# Designing a minibinder against a Grx4-family glutaredoxin

The binder covers a mixed surface on a monothiol glutaredoxin of the Grx4 family from a Euryarchaeota archaeon. A helix and the loop after it offer greasy patches, and beside them lie an exposed phenylalanine and several charged side chains.

Target sequence: MTEFNWTPDELQAIVDEHLIVLFMKGTPEAPQCGFSNRAAQVLNQLAHPYASVNILTDRIAIPSVCQWSDFPTMPQVFVGGELIGGSDIALEMLQSGELKSMVSEARESRGMPGDWTQES

Starting binder, 70 residues: QKVYNEPLSDAEVLLAFDELEDEVERELEERGEYNFTEREVAREALRRYQRLYPKSRVEKLIELFRRYFQ

Here is the predicted structure of the unmutated complex.
Amino acid sequence: MTEFNWTPDELQAIVDEHLIVLFMKGTPEAPQCGFSNRAAQVLNQLAHPYASVNILTDRIAIPSVCQWSDFPTMPQVFVGGELIGGSDIALEMLQSGELKSMVSEARESRGMPGDWTQES
Amino acid sequence: QKVYNEPLSDAEVLLAFDELEDEVERELEERGEYNFTEREVAREALRRYQRLYPKSRVEKLIELFRRYFQ
């Protein structure tokens, strides 16, 4: 089993492998800070599968992720391999419909149907 | 001797800022306030950081803050 060392290459691989990735404190089922909870709730309302990464599992995780992404705080939301922001930005984009549009575009760029609400 | 008085690395700066954000959030929740935004917490944490650390450390955080929390 290869160790996960929080390197830029490993972090990039995660956000390239999964359409939506949430770096957060805790898990979506047991969030450990209010903003991580808010971000998970935003993504849950989107009703698209996402990967979550609990940055509390290793003390180097927060600085490693923040340095790689050039974003200074947690949580961090990635769509289609690109950082969109933290919980405030994710919520604003959900409310405006821009988050759904961005996910749709990322799906289409990967050869999937843009609309996922018809997938059972 | 440990070099506790030397400038912190970028990683240590980010971790210290994260700890201040946690502290601000906790204080708001203890007062029963739950309608605060991520930007508001980050802004207050930056203010506290500015009182605790050299200006060179604050400039890095201000640059990142302006990029994402304007």

All structures and outcomes here are model-based predictions, untested by experiment. Each step adds mutations to the parent, the best binder so far, and is judged against it.

## Helix 3 and the target's Asp70–Thr73 loop

Assume Tyr34Phe + Tyr68Leu were introduced. Is binding predicted to drop?

Yes, it is. The binder's Tyr68 hydrogen-bonds to the backbone of target Asp70 and rests against Phe71 and Leu83, whereas leucine, shorter and without a hydroxyl, only grazes the loop. Binder position 34 keeps its backbone hydrogen bond to target Arg38, so position 68 is the likelier cause.

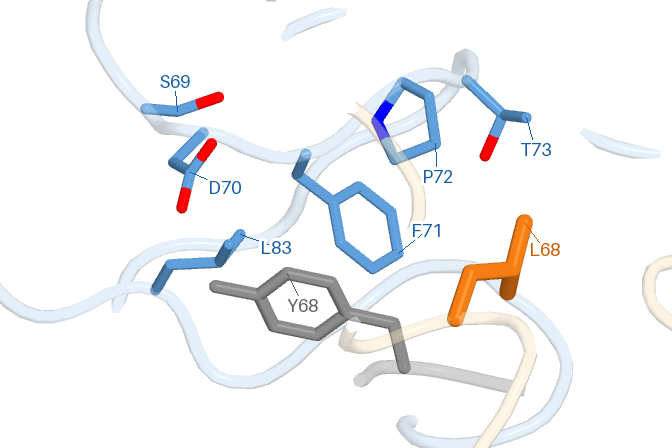
Tyr68Leu near target Asp70, Phe71 and Leu83, with the old side chain gray, the new one orange and target residues blue. The close-ups each come from a single predicted structure, whose polar contacts are dashed; a bond that most other predictions lack is treated as absent in the text.

What happens to affinity when Ala11Ser + Tyr68Leu is introduced?

Predicted affinity falls. Serine meets target Pro63 as alanine does, but Leu68 again gives up the tyrosine's contacts, and the binder's Phe69 leaves target Pro72 and Thr73. The shared mutation is suspect, though neither step isolates it.

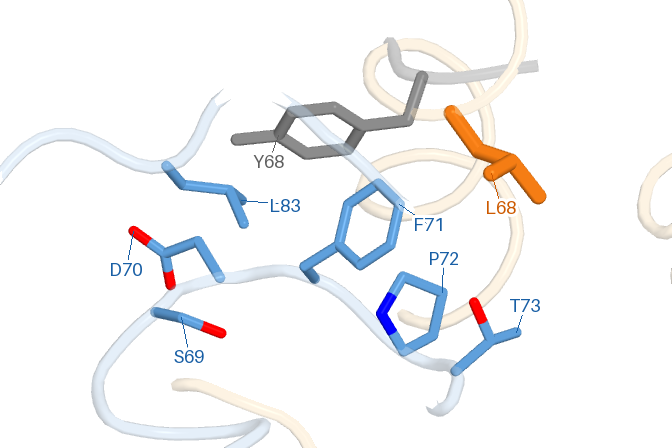
Tyr68Leu beside target Asp70, Phe71, Thr73 and Leu83.

## Around target Lys25 and Phe35

Would you expect Asp18Trp + Asp22Trp to destabilise the complex?

Yes, the model suggests so. Both binder aspartates form salt bridges with target Lys25. The tryptophans lie against target Ile62, Lys25 and Leu56 but cannot balance a charge. Binder Glu21 and Glu25 take over the pairing with the lysine, apparently without making up the loss.

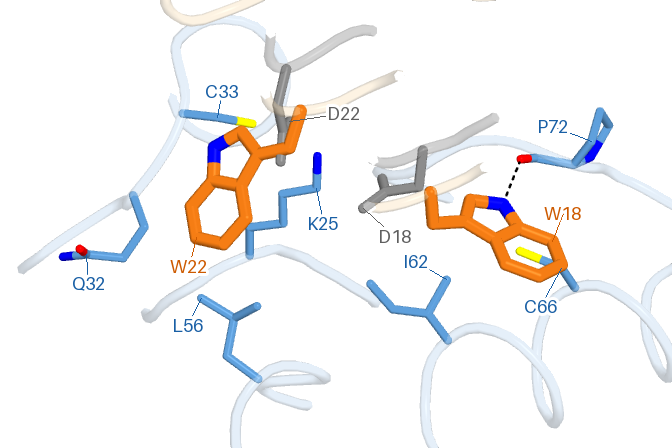
Asp18Trp + Asp22Trp around target Lys25, Leu56 and Ile62.

How does Glu38Asp + Leu64Phe look for binding?

Poor: predicted binding deteriorates. The binder's Glu38 reaches past target Phe35 to hydrogen-bond with the backbone of Ser87 and Asp88. The shorter aspartate holds Ser87 but loses its bonds to Asp88, while staying near that like charge. Binder position 64 also trades target Pro72 for Cys66 and Gln67, so either mutation could be responsible.

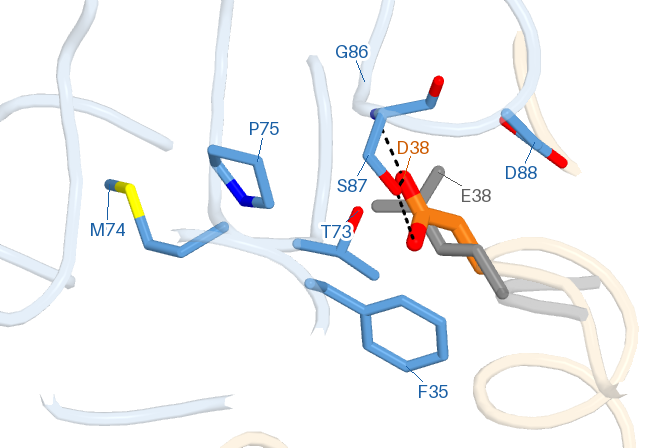
Glu38Asp beside target Phe35, Gly86, Ser87 and Asp88.

## The rim of the interface

Does Asn35Asp leave binding unchanged?

Yes, it is predicted to stay about the same. Neither side chain at this binder loop position makes lasting contact with the target, so the added charge probably has little to act on. The parent is kept.

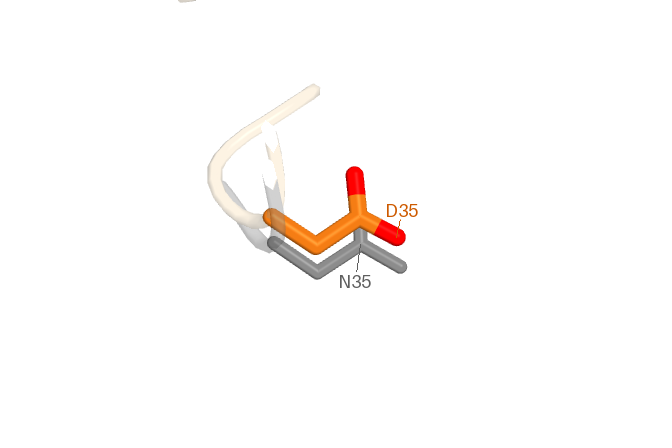
Asn35Asp, with no target residue close enough to draw.

Where does the Asp10Pro + Arg39Lys variant land relative to the parent?

Above it in the prediction, so it becomes the parent. The mutated sites explain little: binder position 10 only brushes target Gln67 either way, and position 39 loses a backbone hydrogen bond to target Asp88. Elsewhere, the binder's Phe65 settles against target Cys66, Asp70 and Phe71. Proline may steady the start of helix 1, but neither mutation can be credited alone.

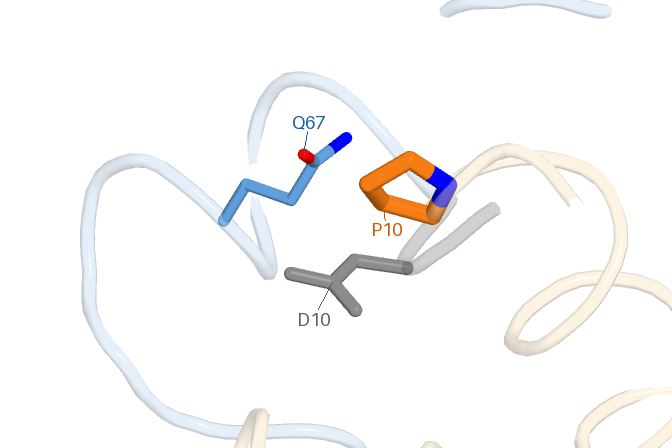
Asp10Pro near target Gln67.

## The patch from target Pro63 to Thr73

Assume Leu15Asp + Leu64Tyr were introduced. Is binding predicted to drop?

Yes, and steeply. Asp15 still meets target Pro63, but sets a charge against a nonpolar ring, which is probably costly. Tyr64 reaches target Pro72, while the neighbouring binder Phe65 loses its hold on target Cys66, Asp70 and Phe71. Both changes may contribute.

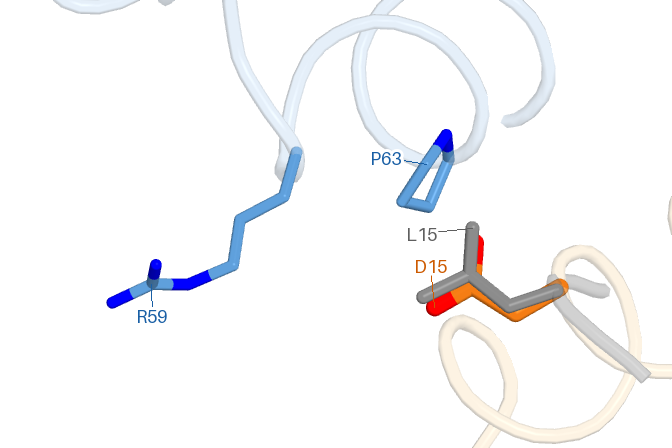
Leu15Asp beside target Arg59 and Pro63.

What happens to affinity with Leu15Ala + Phe17Tyr?

It is predicted to fall. Alanine is too short to keep the contact that binder Leu15 makes with target Pro63, and Tyr17, much like the phenylalanine, only skims target Thr73. The lost nonpolar contact is the more visible explanation.

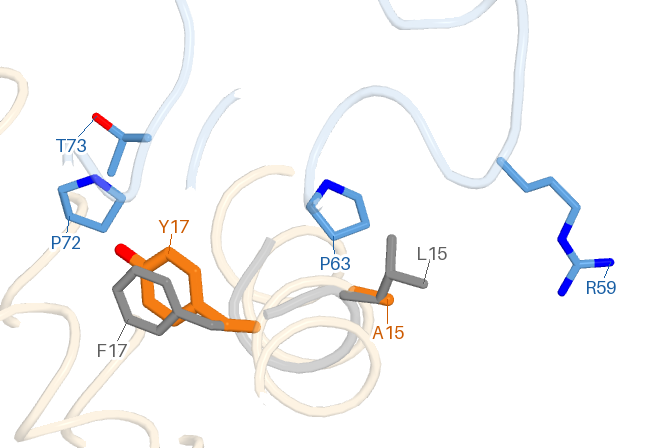
Leu15Ala + Phe17Tyr with target Arg59, Pro63, Pro72 and Thr73.

Would you expect Phe36Tyr + Tyr68Leu to destabilise the complex?

No, predicted stability stays about level, and the parent is kept. Leu68 retains target Phe71 but lets go of Pro72 and Thr73. Tyr36 stays against target Phe35 and adds a backbone hydrogen bond to Arg38, while binder Lys60 pairs with target Asp70. These gains may offset the losses. In this parent, Tyr68 also has no hydrogen bond to give up.

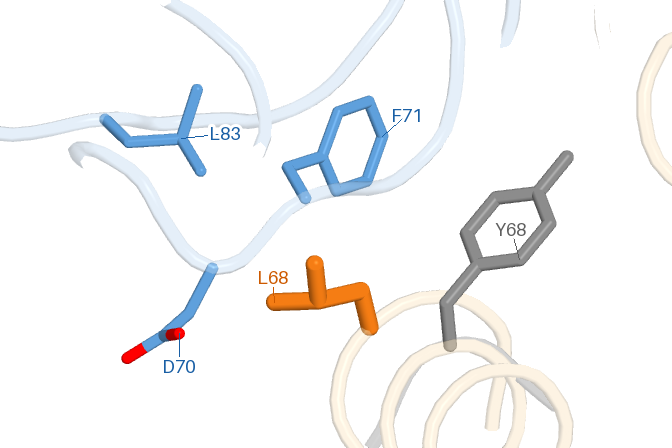
Tyr68Leu near target Asp70, Phe71 and Leu83, with the old binder laid onto the new pose.

How does Phe65Tyr look for binding?

Promising: predicted binding improves, and this is the new parent. Surprisingly, the tyrosine makes no lasting target contact, whereas phenylalanine touches target Cys66, Asp70, Phe71 and Pro72. The benefit may come from a shifted pose, in which binder Leu14 reaches target Gln67, binder Phe17 meets target Thr73, and binder Lys60 forms a salt bridge with target Asp70.

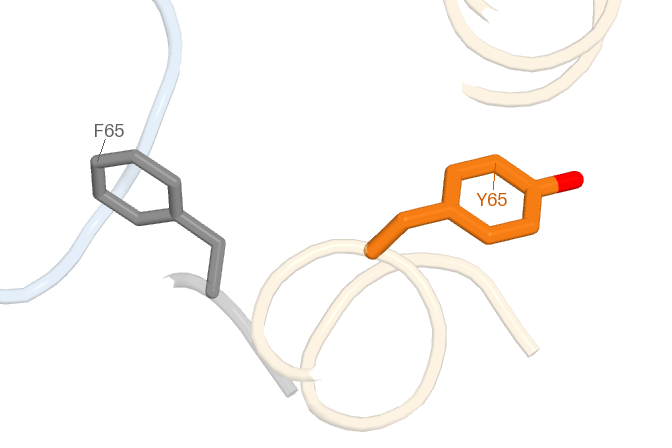
Phe65Tyr, with the old binder laid onto the new pose and no target residue close enough to draw.

Does Thr37Val + Leu64Val leave binding unchanged?

No, computed binding goes down. Val64 keeps the leucine's contacts with target Asp70 and Pro72 and adds Phe71, while binder position 37 remains marginal. The binder's Tyr34 loses its backbone hydrogen bond to target Arg38, but the contacts offer no clear explanation beyond that.

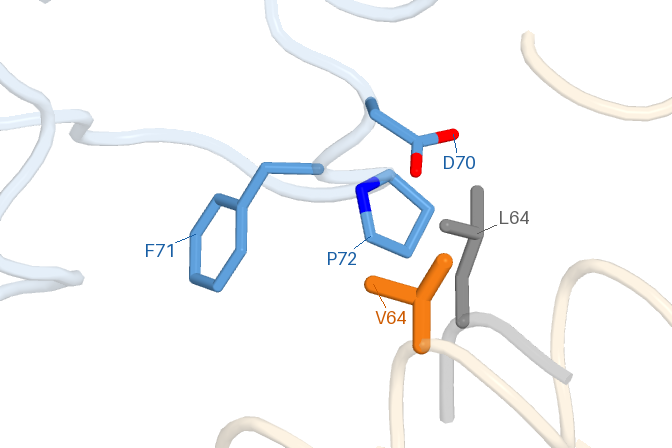
Leu64Val against target Asp70, Phe71 and Pro72.

## Helix 1 and the binder's other footholds

Where does the Ala11Met + Leu15Phe variant land relative to the parent?

Below it, by prediction. Met11 extends from target Pro63 to Ser64 and Gln67, but Phe15 hardly reaches the proline that leucine sits against. The added bulk may fit this stretch of helix poorly, despite the methionine's wider reach.

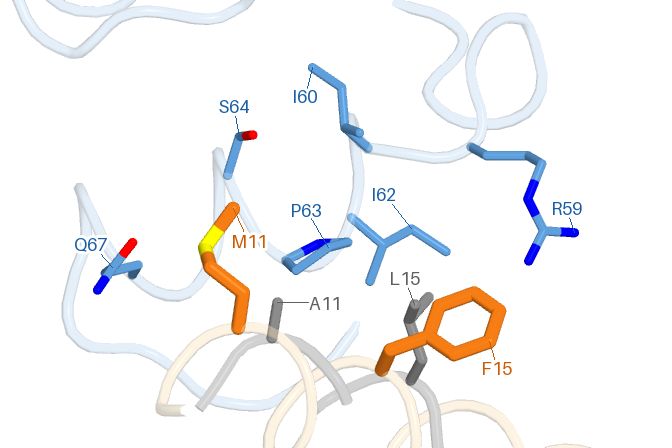
Ala11Met + Leu15Phe near target Arg59, Pro63, Ser64 and Gln67.

Assume Leu14Arg + Tyr68Asn were introduced. Is binding predicted to drop?

Yes, by a wide margin. The binder's Leu14 nestles among target Pro63, Cys66, Gln67 and Pro72, and arginine keeps only Pro63 and Cys66. Asn68 hydrogen-bonds to the backbone of target Asp70 but loses Leu83. Both mutations put polar groups on largely greasy surfaces, which plausibly explains the fall.

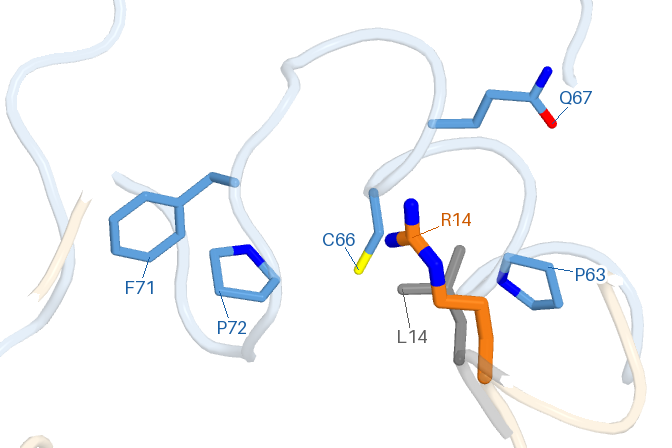
Leu14Arg among target Pro63, Cys66, Gln67 and Pro72.

What happens to affinity when Phe36Asp + Lys60His is introduced?

Modelled affinity falls. The binder's Phe36 leans on target Phe35 and hydrogen-bonds through its backbone to Arg38, and aspartate keeps neither interaction. His60, shorter than lysine and mostly neutral, drops the salt bridge to target Asp70. Either loss could account for the result.

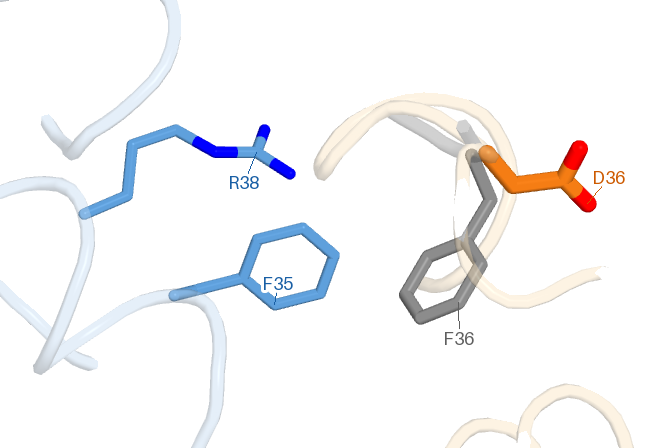
Phe36Asp beside target Phe35 and Arg38.

Would you expect Leu14Ile + Glu21Ser to destabilise the complex?

No, the complex is predicted to be stabilised, and this variant becomes the parent. Ile14 keeps target Pro63, Cys66 and Gln67 and exchanges Pro72 for Ile62, while Ser21 gives up the glutamate's contact with target Thr73. Isoleucine may fit the target helix better, or removing a charge from the interface may help; this step cannot separate the two.

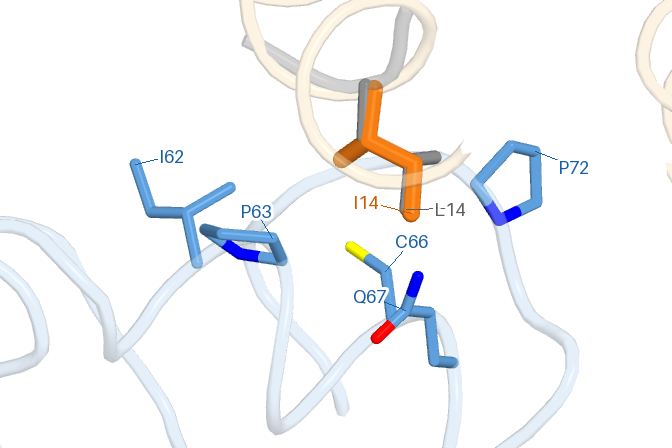
Leu14Ile among target Ile62, Pro63, Cys66, Gln67 and Pro72.

How does Ile14Arg look for binding?

Poor: binding is predicted to weaken, and the parent stays. Arginine loses target Ile62 and Gln67 and gains no salt bridge, while binder Phe17 slips off target Thr73. As the only mutation here, it supports the inference that this site prefers a compact hydrophobic residue.

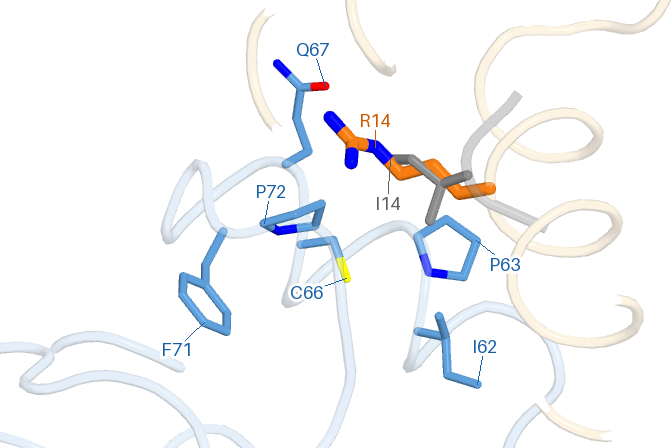
Ile14Arg among target Ile62, Pro63, Cys66 and Gln67.

## What this target wants from a binder

The best design carries Asp10Pro + Leu14Ile + Glu21Ser + Arg39Lys + Phe65Tyr. It is predicted to bind far better than the starting binder, with a confidently modelled interface.

Final sequence: QKVYNEPLSPAEVILAFDELSDEVERELEERGEYNFTEKEVAREALRRYQRLYPKSRVEKLIELYRRYFQ

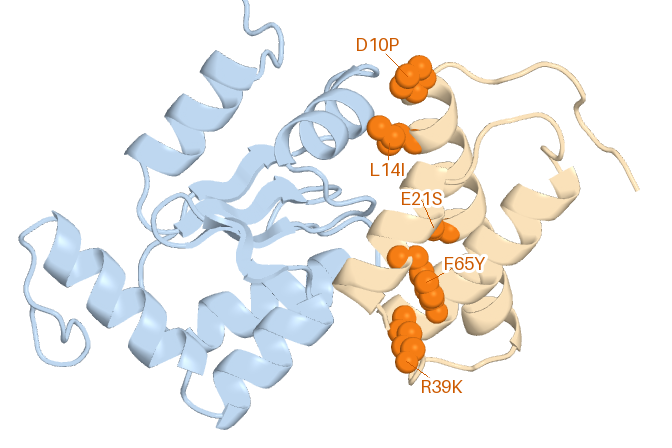
The final complex, with the target pale blue, the binder pale orange and side chains that differ from the start as orange spheres.

The predictions favor aliphatic side chains at binder positions 14 and 15, against the target helix from Ile62 to Gln67. They also favor an aromatic residue at 36, beside target Phe35, and glutamate at 38, long enough to bond with the backbone of target Ser87 and Asp88. Acidic residues at binder positions 18 and 22 complement target Lys25, as binder Lys60 and Arg67 complement target Asp70.

On helix 3, the best design keeps Leu64 against target Pro72 and Tyr68 against target Phe71 and Leu83, although leucine at 68 is tolerated in one combination. Tyrosine is favored at binder position 65, apparently indirectly.

The predictions discourage charges at binder positions 14 and 15, added bulk at 11 and 15 together, and trading the salt-bridging aspartates for large rings. Most of these preferences come from paired mutations, so the evidence is firmest for tyrosine over phenylalanine at 65 and isoleucine over arginine at 14.